# Fitting an antibody Fv to a helical face of Transportin-1

How does an antibody grip a surface that offers almost no charged side chains? This site on Transportin-1 from flowering plants posed that problem: its helices displayed mostly aliphatic residues and prolines, interspersed with a few hydroxyls and histidines.

Target sequence: MISRLNHVHQEISPIVATVVSCLVPILQHAEGLNKSLVENSAITLGRLAWVCTELVSPHMEHFMQSWCTALSMIRDTVEKEDAFWGLCAMVRANPSGALSSLIYMCKAIASWHVRMT

Starting Fv: VH: DVQLQESGPSLVKPSQTLSLTCSVTGDSVTISFWSWIRKFPGNRLEYMGYVFLENITNYNPSLKSRISITRDTSKNQYYLDLNSVTTEDTATYYCANLLEGYWGQGTLVTVSA VL: DIVLTQSPATLSVTPGNSVSLSCRASQSVLYLFHWYQQKSHESPRLLIKFISQLVSGIPSRFSGSGSGTDFTLSINSVETEDFGMYFCQQNVFGPTTFGGGTKLEIK

The predicted pose of the binder on its target:
Amino acid sequence: MISRLNHVHQEISPIVATVVSCLVPILQHAEGLNKSLVENSAITLGRLAWVCTELVSPHMEHFMQSWCTALSMIRDTVEKEDAFWGLCAMVRANPSGALSSLIYMCKAIASWHVRMT
Amino acid sequence: DVQLQESGPSLVKPSQTLSLTCSVTGDSVTISFWSWIRKFPGNRLEYMGYVFLENITNYNPSLKSRISITRDTSKNQYYLDLNSVTTEDTATYYCANLLEGYWGQGTLVTVSA
Amino acid sequence: DIVLTQSPATLSVTPGNSVSLSCRASQSVLYLFHWYQQKSHESPRLLIKFISQLVSGIPSRFSGSGSGTDFTLSINSVETEDFGMYFCQQNVFGPTTFGGGTKLEIK
Repeated sequence: MISRLNHVHQEISPIVATVVSCLVPILQHAEGLNKSLVENSAITLGRLAWVCTELVSPHMEHFMQSWCTALSMIRDTVEKEDAFWGLCAMVRANPSGALSSLIYMCKAIASWHVRMT
Repeated sequence: DVQLQESGPSLVKPSQTLSLTCSVTGDSVTISFWSWIRKFPGNRLEYMGYVFLENITNYNPSLKSRISITRDTSKNQYYLDLNSVTTEDTATYYCANLLEGYWGQGTLVTVSA
Repeated sequence: DIVLTQSPATLSVTPGNSVSLSCRASQSVLYLFHWYQQKSHESPRLLIKFISQLVSGIPSRFSGSGSGTDFTLSINSVETEDFGMYFCQQNVFGPTTFGGGTKLEIK
């Protein structure tokens, strides 16, 4: 279930920024790390992207490829669905930032549609 | 009550490896960006690199061929090795937890024949 | 790499007057933008974290503001202990960069 926190207030933004700053290196170095850590990091980033889109989306070029790669490897669960809502919100807010990662986005989306059939 | 303390030689000859230790008290050397920064004569700061979690390292590209940052959680220490030093590596070296804003006192290292 | 450009390089001020120091980033930063003071023979001291949050123990005459790529450190009524170097720092997604510094000196 996606949390419906549709607002960001000033006390949360430093916490969100700090959490994102830790998640991105994990995703960028995924091959040497515990699989559950990488999967949970990708899900968490997706949930933060959904709730805090305006804060996170200007920086998406830094992590989009690694994030979509990690998403494509997660089993289809409600957590993966939550993360994909975040992905959609990010692309909506910053389409140019997503352009260089288009193939990775397509692969991640295709991995999700397997569950649908 | 977190303290960081640099230790190591104050004089290194050109072409040798500069090796420094950062000893940390009041926190575990685990979750954070455990970093090395240096200050050159003329007051310019240069980020050198960090170690994070198990094996995640990040290095300044200008140093990438010469630098290694490692840690030993059992001693609560992390380390800097800088290979093939020249006189241009003369600087004050700091260890720092940049996420929390904690810095060591700094140690001046001079590279001279 | 995100380049941080500080201006001016040197700022001369009479104690009691107010000043503003500028830092411009080559790209937007994610709240992970901080200001440090470094006096001669001391370690850098964190003044302002997350653009505008005053660190505990730092005098209230210091304040930070800005967004996106443009950031300002303000000092109301400069005191003699405030002279020294000031650095901006960003830590977006791991790699840290520092500005070249602004030297605050007595006029």

All structures and binding changes here were computed, not measured. Numbering is sequential along each chain. Binder residues carry VH or VL, and residues without a prefix belong to the target.

Initially, VH F33, VH F52, VH L53 and VH I56 covered the stretch from C22 to L33, while VH L99 met T18. VL covered S13 to V24 and the neighbouring L55, H59 and H62. Each round modified the best design so far, called the template.

## Round 1: VH L53M, VL L32Q, VL F93V

The binder received these three substitutions, and severe impairment of predicted binding followed. The Fv shifted position, with VL V93 losing the phenylalanine's contacts with V20, V24, H59 and H62. VL Q32 lay against W50 instead of A17, and VH M53 left I26 to graze I109. Lost hydrophobic anchoring probably contributed.

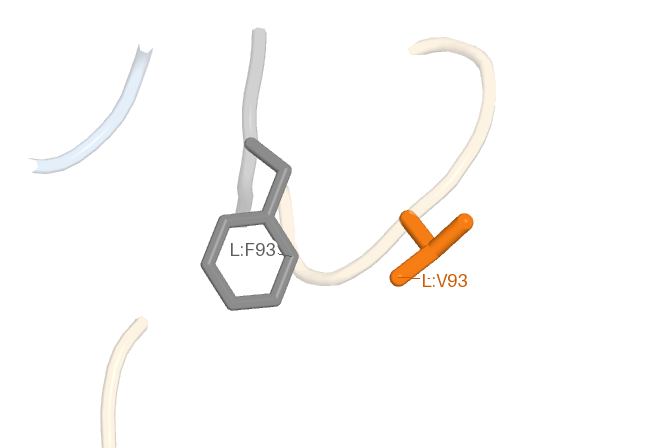
VL F93V, with the old binder overlaid on the new pose and no target residue near enough to draw; close-ups show old side chains gray, new ones orange and target residues blue. Throughout, dashed lines are the polar contacts of just the one model drawn; the text counts only contacts that most of the models share.

## Round 2: VH Y50M, VH F52L, VH L99Y

By the model's reckoning, this variant was a far weaker binder than the template. Previously, VH F52 had covered C22 and P25, VH Y50 had brushed P25, and VH L99 had rested on T18. The variant could not be placed reliably, so no new contacts could explain the loss.

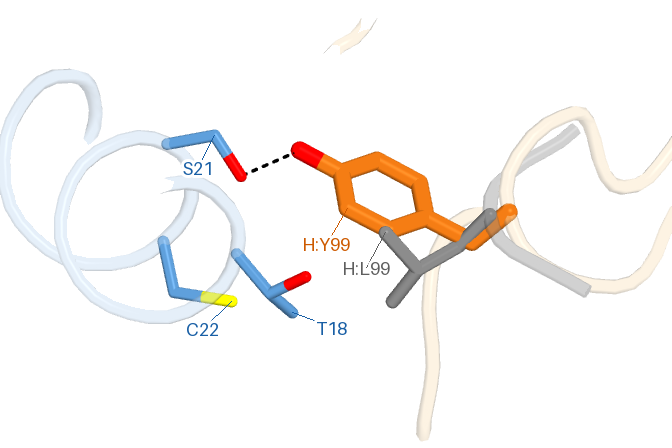
VH L99Y with target T18, S21 and C22.

## Round 3: VL L30M, VL V92L

With this pair introduced, binding was predicted to improve. VL M30 kept the leucine's partners, A17, V20, L55 and H59. VL L92 just reached H59 and H62, where valine had made no lasting contact, and VL F93 gained S21. Flexible methionine may have fitted better, or the longer leucine may have helped at the rim. Both substitutions entered the template.

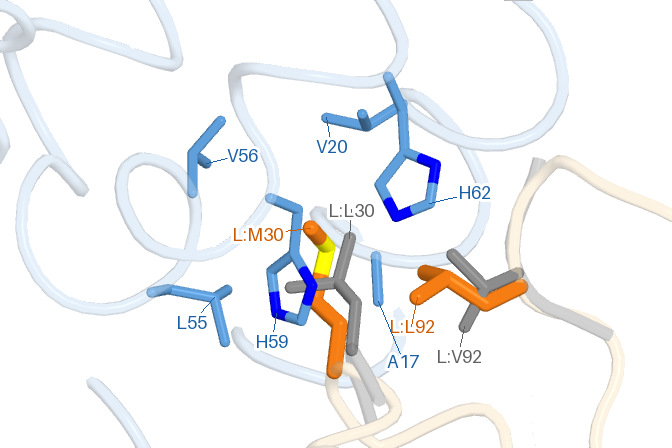
VL L30M and VL V92L with target A17, V20, L55, V56, H59 and H62.

## Round 4: VL Y31A, VL F93Y

What these substitutions did to modelled binding was weaken it sharply. VL A31 only skimmed S13 and A17, whereas tyrosine had leaned on S13 and L55, and VL M30 also lost L55. VL Y93 kept V24 and H62 but gave up V20, S21 and F63, perhaps because its added hydroxyl was hard to bury there.

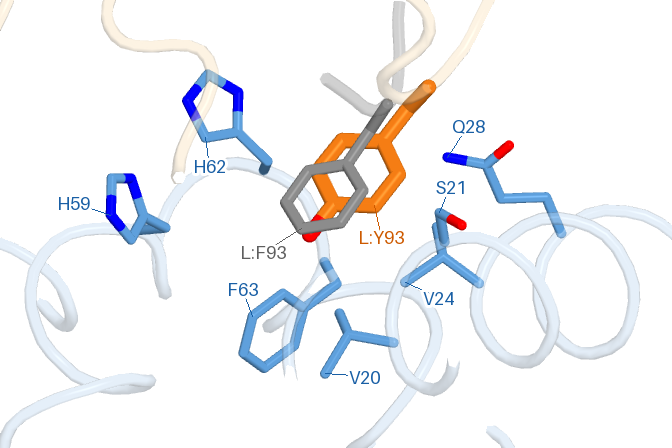
VL F93Y with target V20, S21, V24, H62 and F63.

## Round 5: VH F33Q, VL M30H

In the computed comparison, the advantage went to the template. VH Q33 traded ring contacts with C22 and P25 for a hydrogen bond to the S21 backbone. VL H30 met P58 and H59, abandoning A17, V20 and L55. VL Y31 left S13 and hydrogen-bonded to H59 and the L55 backbone, while VL L32 lost A17 and VL F93 lost F63. The new polar bonds apparently could not repay the lost nonpolar burial.

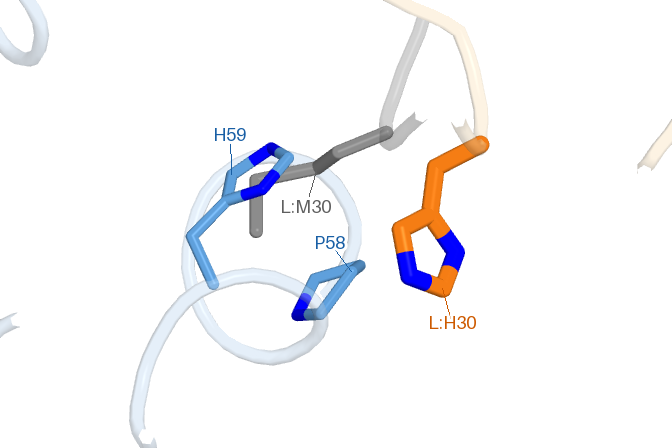
VL M30H with target P58 and H59, the old binder overlaid on the new pose.

## Round 6: VH L99F, VL S52T

Following these substitutions, the Fv was expected to bind about as strongly as before. VH F99 retained T18 and extended to S21, while VL position 52 stayed out of the interface. The larger ring brought no evident benefit, and the template stood.

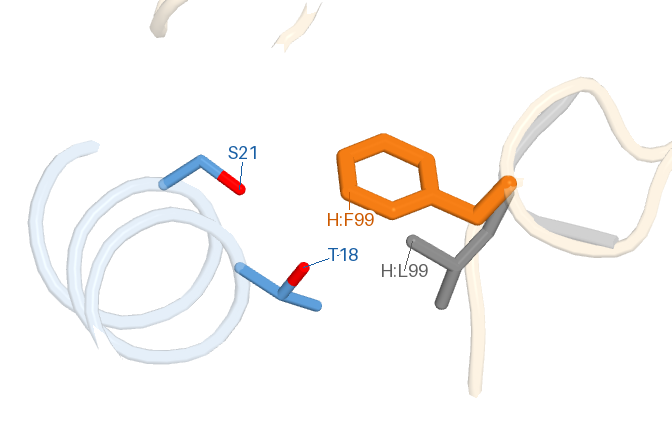
VH L99F with target T18 and S21.

## Round 7: VH F33N, VH L53F, VL L92H

These three changes brought a large impairment in predicted binding. VH N33 let go of C22 and P25, VH F53 moved from I26 to L37, and VH I56 lost L33. VL H92 engaged H59 and H62 more closely than leucine had, hydrogen-bonding to H59, but the VH losses probably outweighed that.

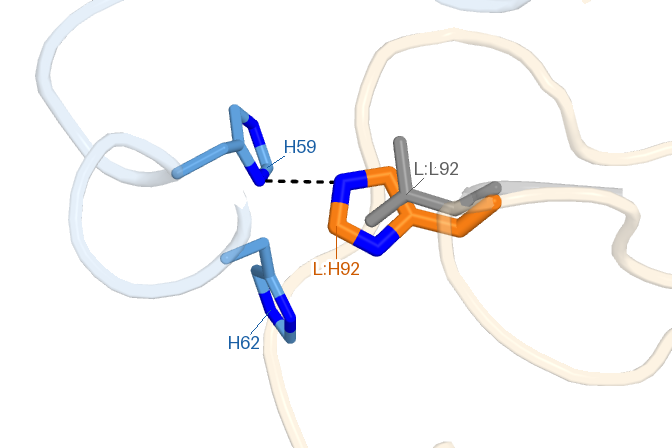
VL L92H with target H59 and H62.

## Round 8: VH S32D, VH N58D, VL P95R

The model judged this variant a stronger binder than the template, and all three substitutions were carried forward. None of these positions touched the target consistently, before or after. Nearby, VL F93 gained a hydrogen bond from its backbone to S21 and lost V20. Replacing proline may have relaxed that loop, but the contacts did not establish a cause.

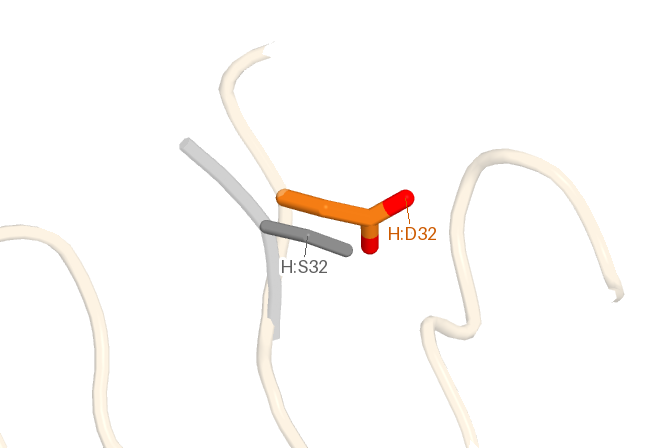
VH S32D, with no target residue near enough to draw.

## Round 9: VH I31D, VH L53I

With this pair in place, binding was predicted to stay about the same, so neither was kept. VH position 31 remained off the target, and VH I53 held I26 as its isomer had. Elsewhere, VH E54 gained L37 and VL F93 regained V20, while VH I56 lost P25.

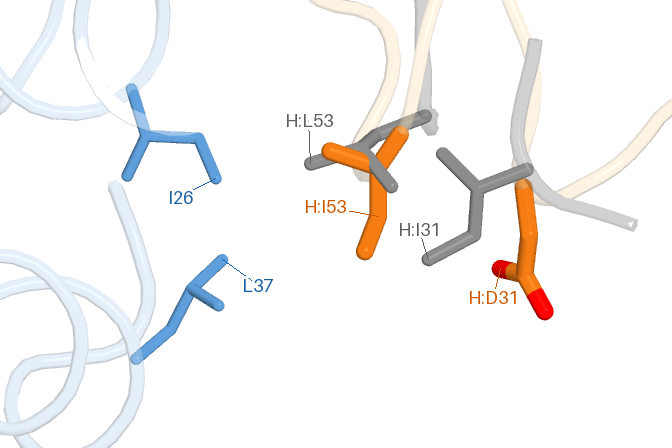
VH L53I and VH I31D with target I26 and L37.

## Round 10: VH L53I, VH L99F, VL Y31A

These substitutions left computed binding essentially as it was, and the template stayed. VL A31 lost S13 and L55. VH I53 added L37, VH F99 added S21, and VH E54 reached L33 and L37, although VH I56 lost P25. Unless those gains masked a cost, the tyrosine was dispensable, making VL F93Y the likelier culprit in round 4.

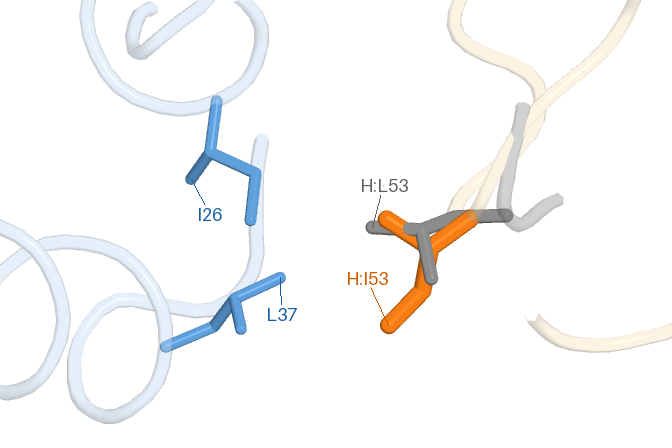
VH L53I with target I26 and L37.

## Round 11: VH V29I, VH T57I, VH L99F

Variant against template was a predicted tie, and nothing was adopted. VH position 29 still made no stable contact, and VH I57 grazed H29 just as threonine had. VH F99 again added S21 to T18 without apparent reward.

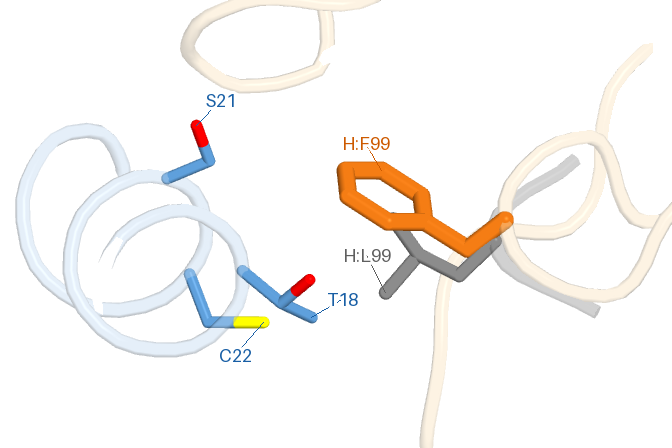
VH L99F with target T18, S21 and C22.

## Round 12: VH L53I, VH T57I

After this pair, the modelled Fv bound about as strongly as the template, which was retained. VH I53 spanned I26 and L37, while VH I57 stayed at the fringe of H29. As in round 9, VH E54 gained L37, VL F93 gained V20 and VH I56 lost P25, suggesting an even trade.

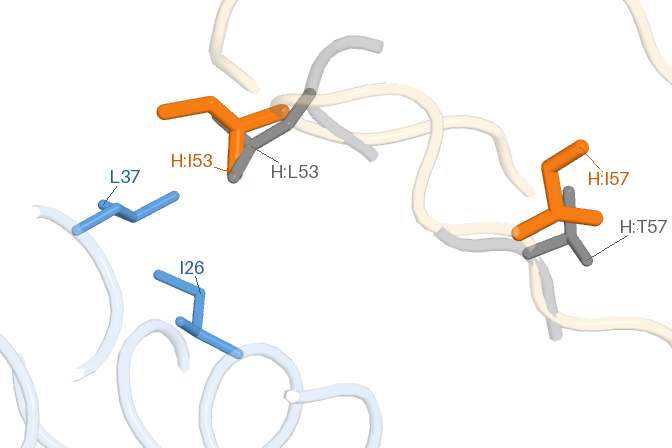
VH L53I and VH T57I with target I26 and L37.

## Round 13: VH D32N, VH F52Y, VH L99F

This trio had no net effect on predicted binding and was set aside. VH Y52 kept C22 and P25, lost I26 and hydrogen-bonded to the C22 backbone, which may have offset the cost of desolvating a hydroxyl. VH position 32 remained clear of the target, and VH F99 again covered T18 and S21.

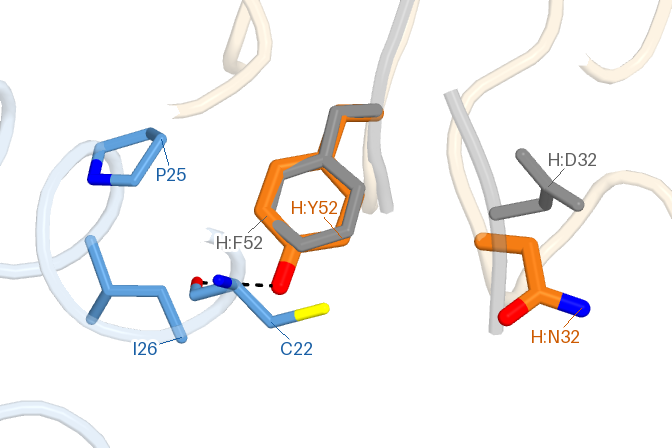
VH F52Y and VH D32N with target C22, P25 and I26.

## Round 14: VH F52L, VL F50V, VL F93V

By the model's estimate, this was a far weaker binder than the template. VH L52 kept only P25, and VL V93 kept only V24, also losing the backbone bond to S21. VL V50 still met P14. VH L53 lost I26 and VL M30 lost L55, despite new VH contacts with S21, C22 and G32. The smaller aliphatic side chains probably could not span what the rings had covered.

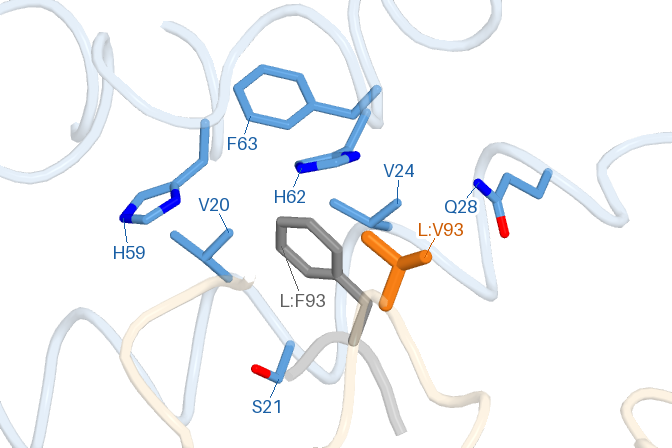
VL F93V with target V20, S21, V24, H59, H62 and F63.

## Round 15: VL V29T, VL M30T, VL Y31G

With these substitutions introduced, binding was expected to weaken. VL T30 kept H59 but lost A17, V20 and L55, and VL G31 gave up S13 and L55. VL T29 turned a glancing contact with H59 into a backbone hydrogen bond, while VL F93 exchanged S21 for V20. Given round 10, losing methionine was a plausible cause, although glycine may also have loosened the loop.

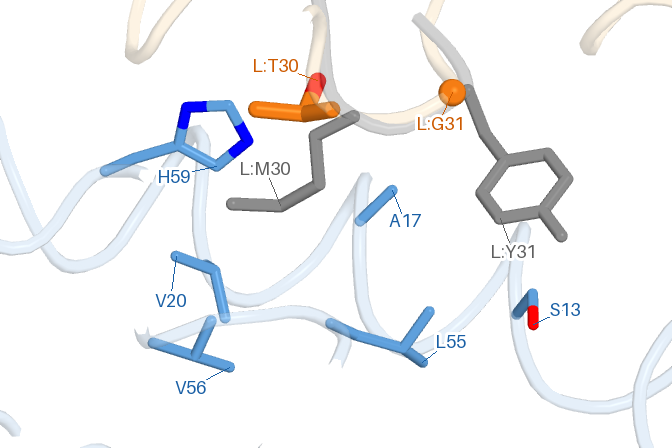
VL M30T and VL Y31G with target S13, A17, V20, L55, V56 and H59.

## Round 16: VH I56Q, VL L32F

This pair greatly weakened predicted binding. VH I56 had nestled among P25, I26, H29 and L33, and VL L32 had sat against A17. No dependable arrangement emerged for the variant, so a polar amide on a greasy patch and crowding near A17 both remained guesses.

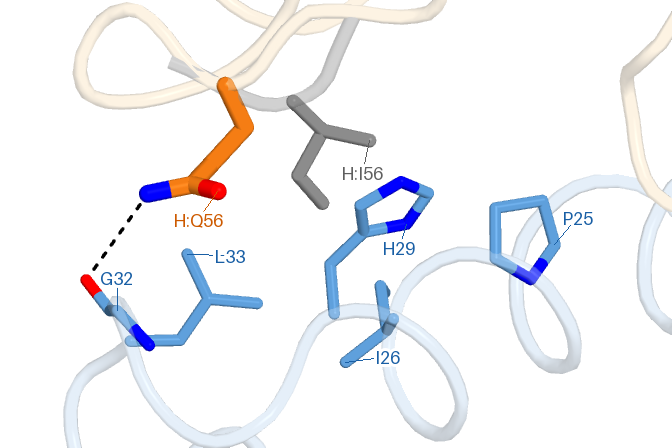
VH I56Q with target P25, I26, H29, G32 and L33.

## The resulting design and what the target wants

The best design came from round 8 and was predicted to bind far better than the start. It carried VH S32D, VH N58D, VL L30M, VL V92L and VL P95R.

Final Fv: VH: DVQLQESGPSLVKPSQTLSLTCSVTGDSVTIDFWSWIRKFPGNRLEYMGYVFLENITDYNPSLKSRISITRDTSKNQYYLDLNSVTTEDTATYYCANLLEGYWGQGTLVTVSA VL: DIVLTQSPATLSVTPGNSVSLSCRASQSVMYLFHWYQQKSHESPRLLIKFISQLVSGIPSRFSGSGSGTDFTLSINSVETEDFGMYFCQQNLFGRTTFGGGTKLEIK

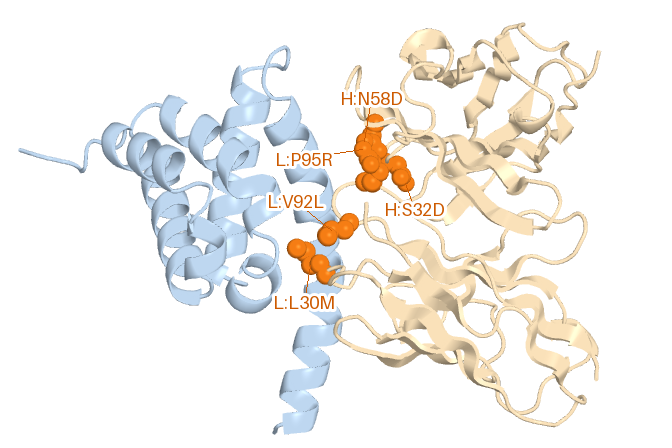
The final complex, with the target pale blue, the binder pale orange and side chains changed from the start as orange spheres.

The predictions favored broad hydrophobic coverage, although substitutions always came in groups, so individual preferences are inferences. On VL, they favored phenylalanine at position 93, against S21, V24, H59, H62 and F63, and a flexible nonpolar residue such as methionine at position 30, against A17, V20, L55 and H59. On VH, they favored aromatic rings at positions 33 and 52 over C22 and P25, with aliphatic residues at positions 53 and 56 around I26.

Hydrogen bonds supplemented that coverage in the final model: S21 bonded to the backbone of VL N91, VL F93 and VL G94, and H62 to VL Q27. The added charges sat outside the direct contacts. VH F52Y, VH L53I and VH L99F appeared tolerable but offered no predicted gain.

The predictions argued against shrinking or hydroxylating VL F93, replacing the ring of VH F52 with leucine, and putting polar side chains in place of VH F33, VL M30 or, less certainly, VH I56. Variants that surrendered these nonpolar anchors fared worse in the model even when they gained hydrogen bonds.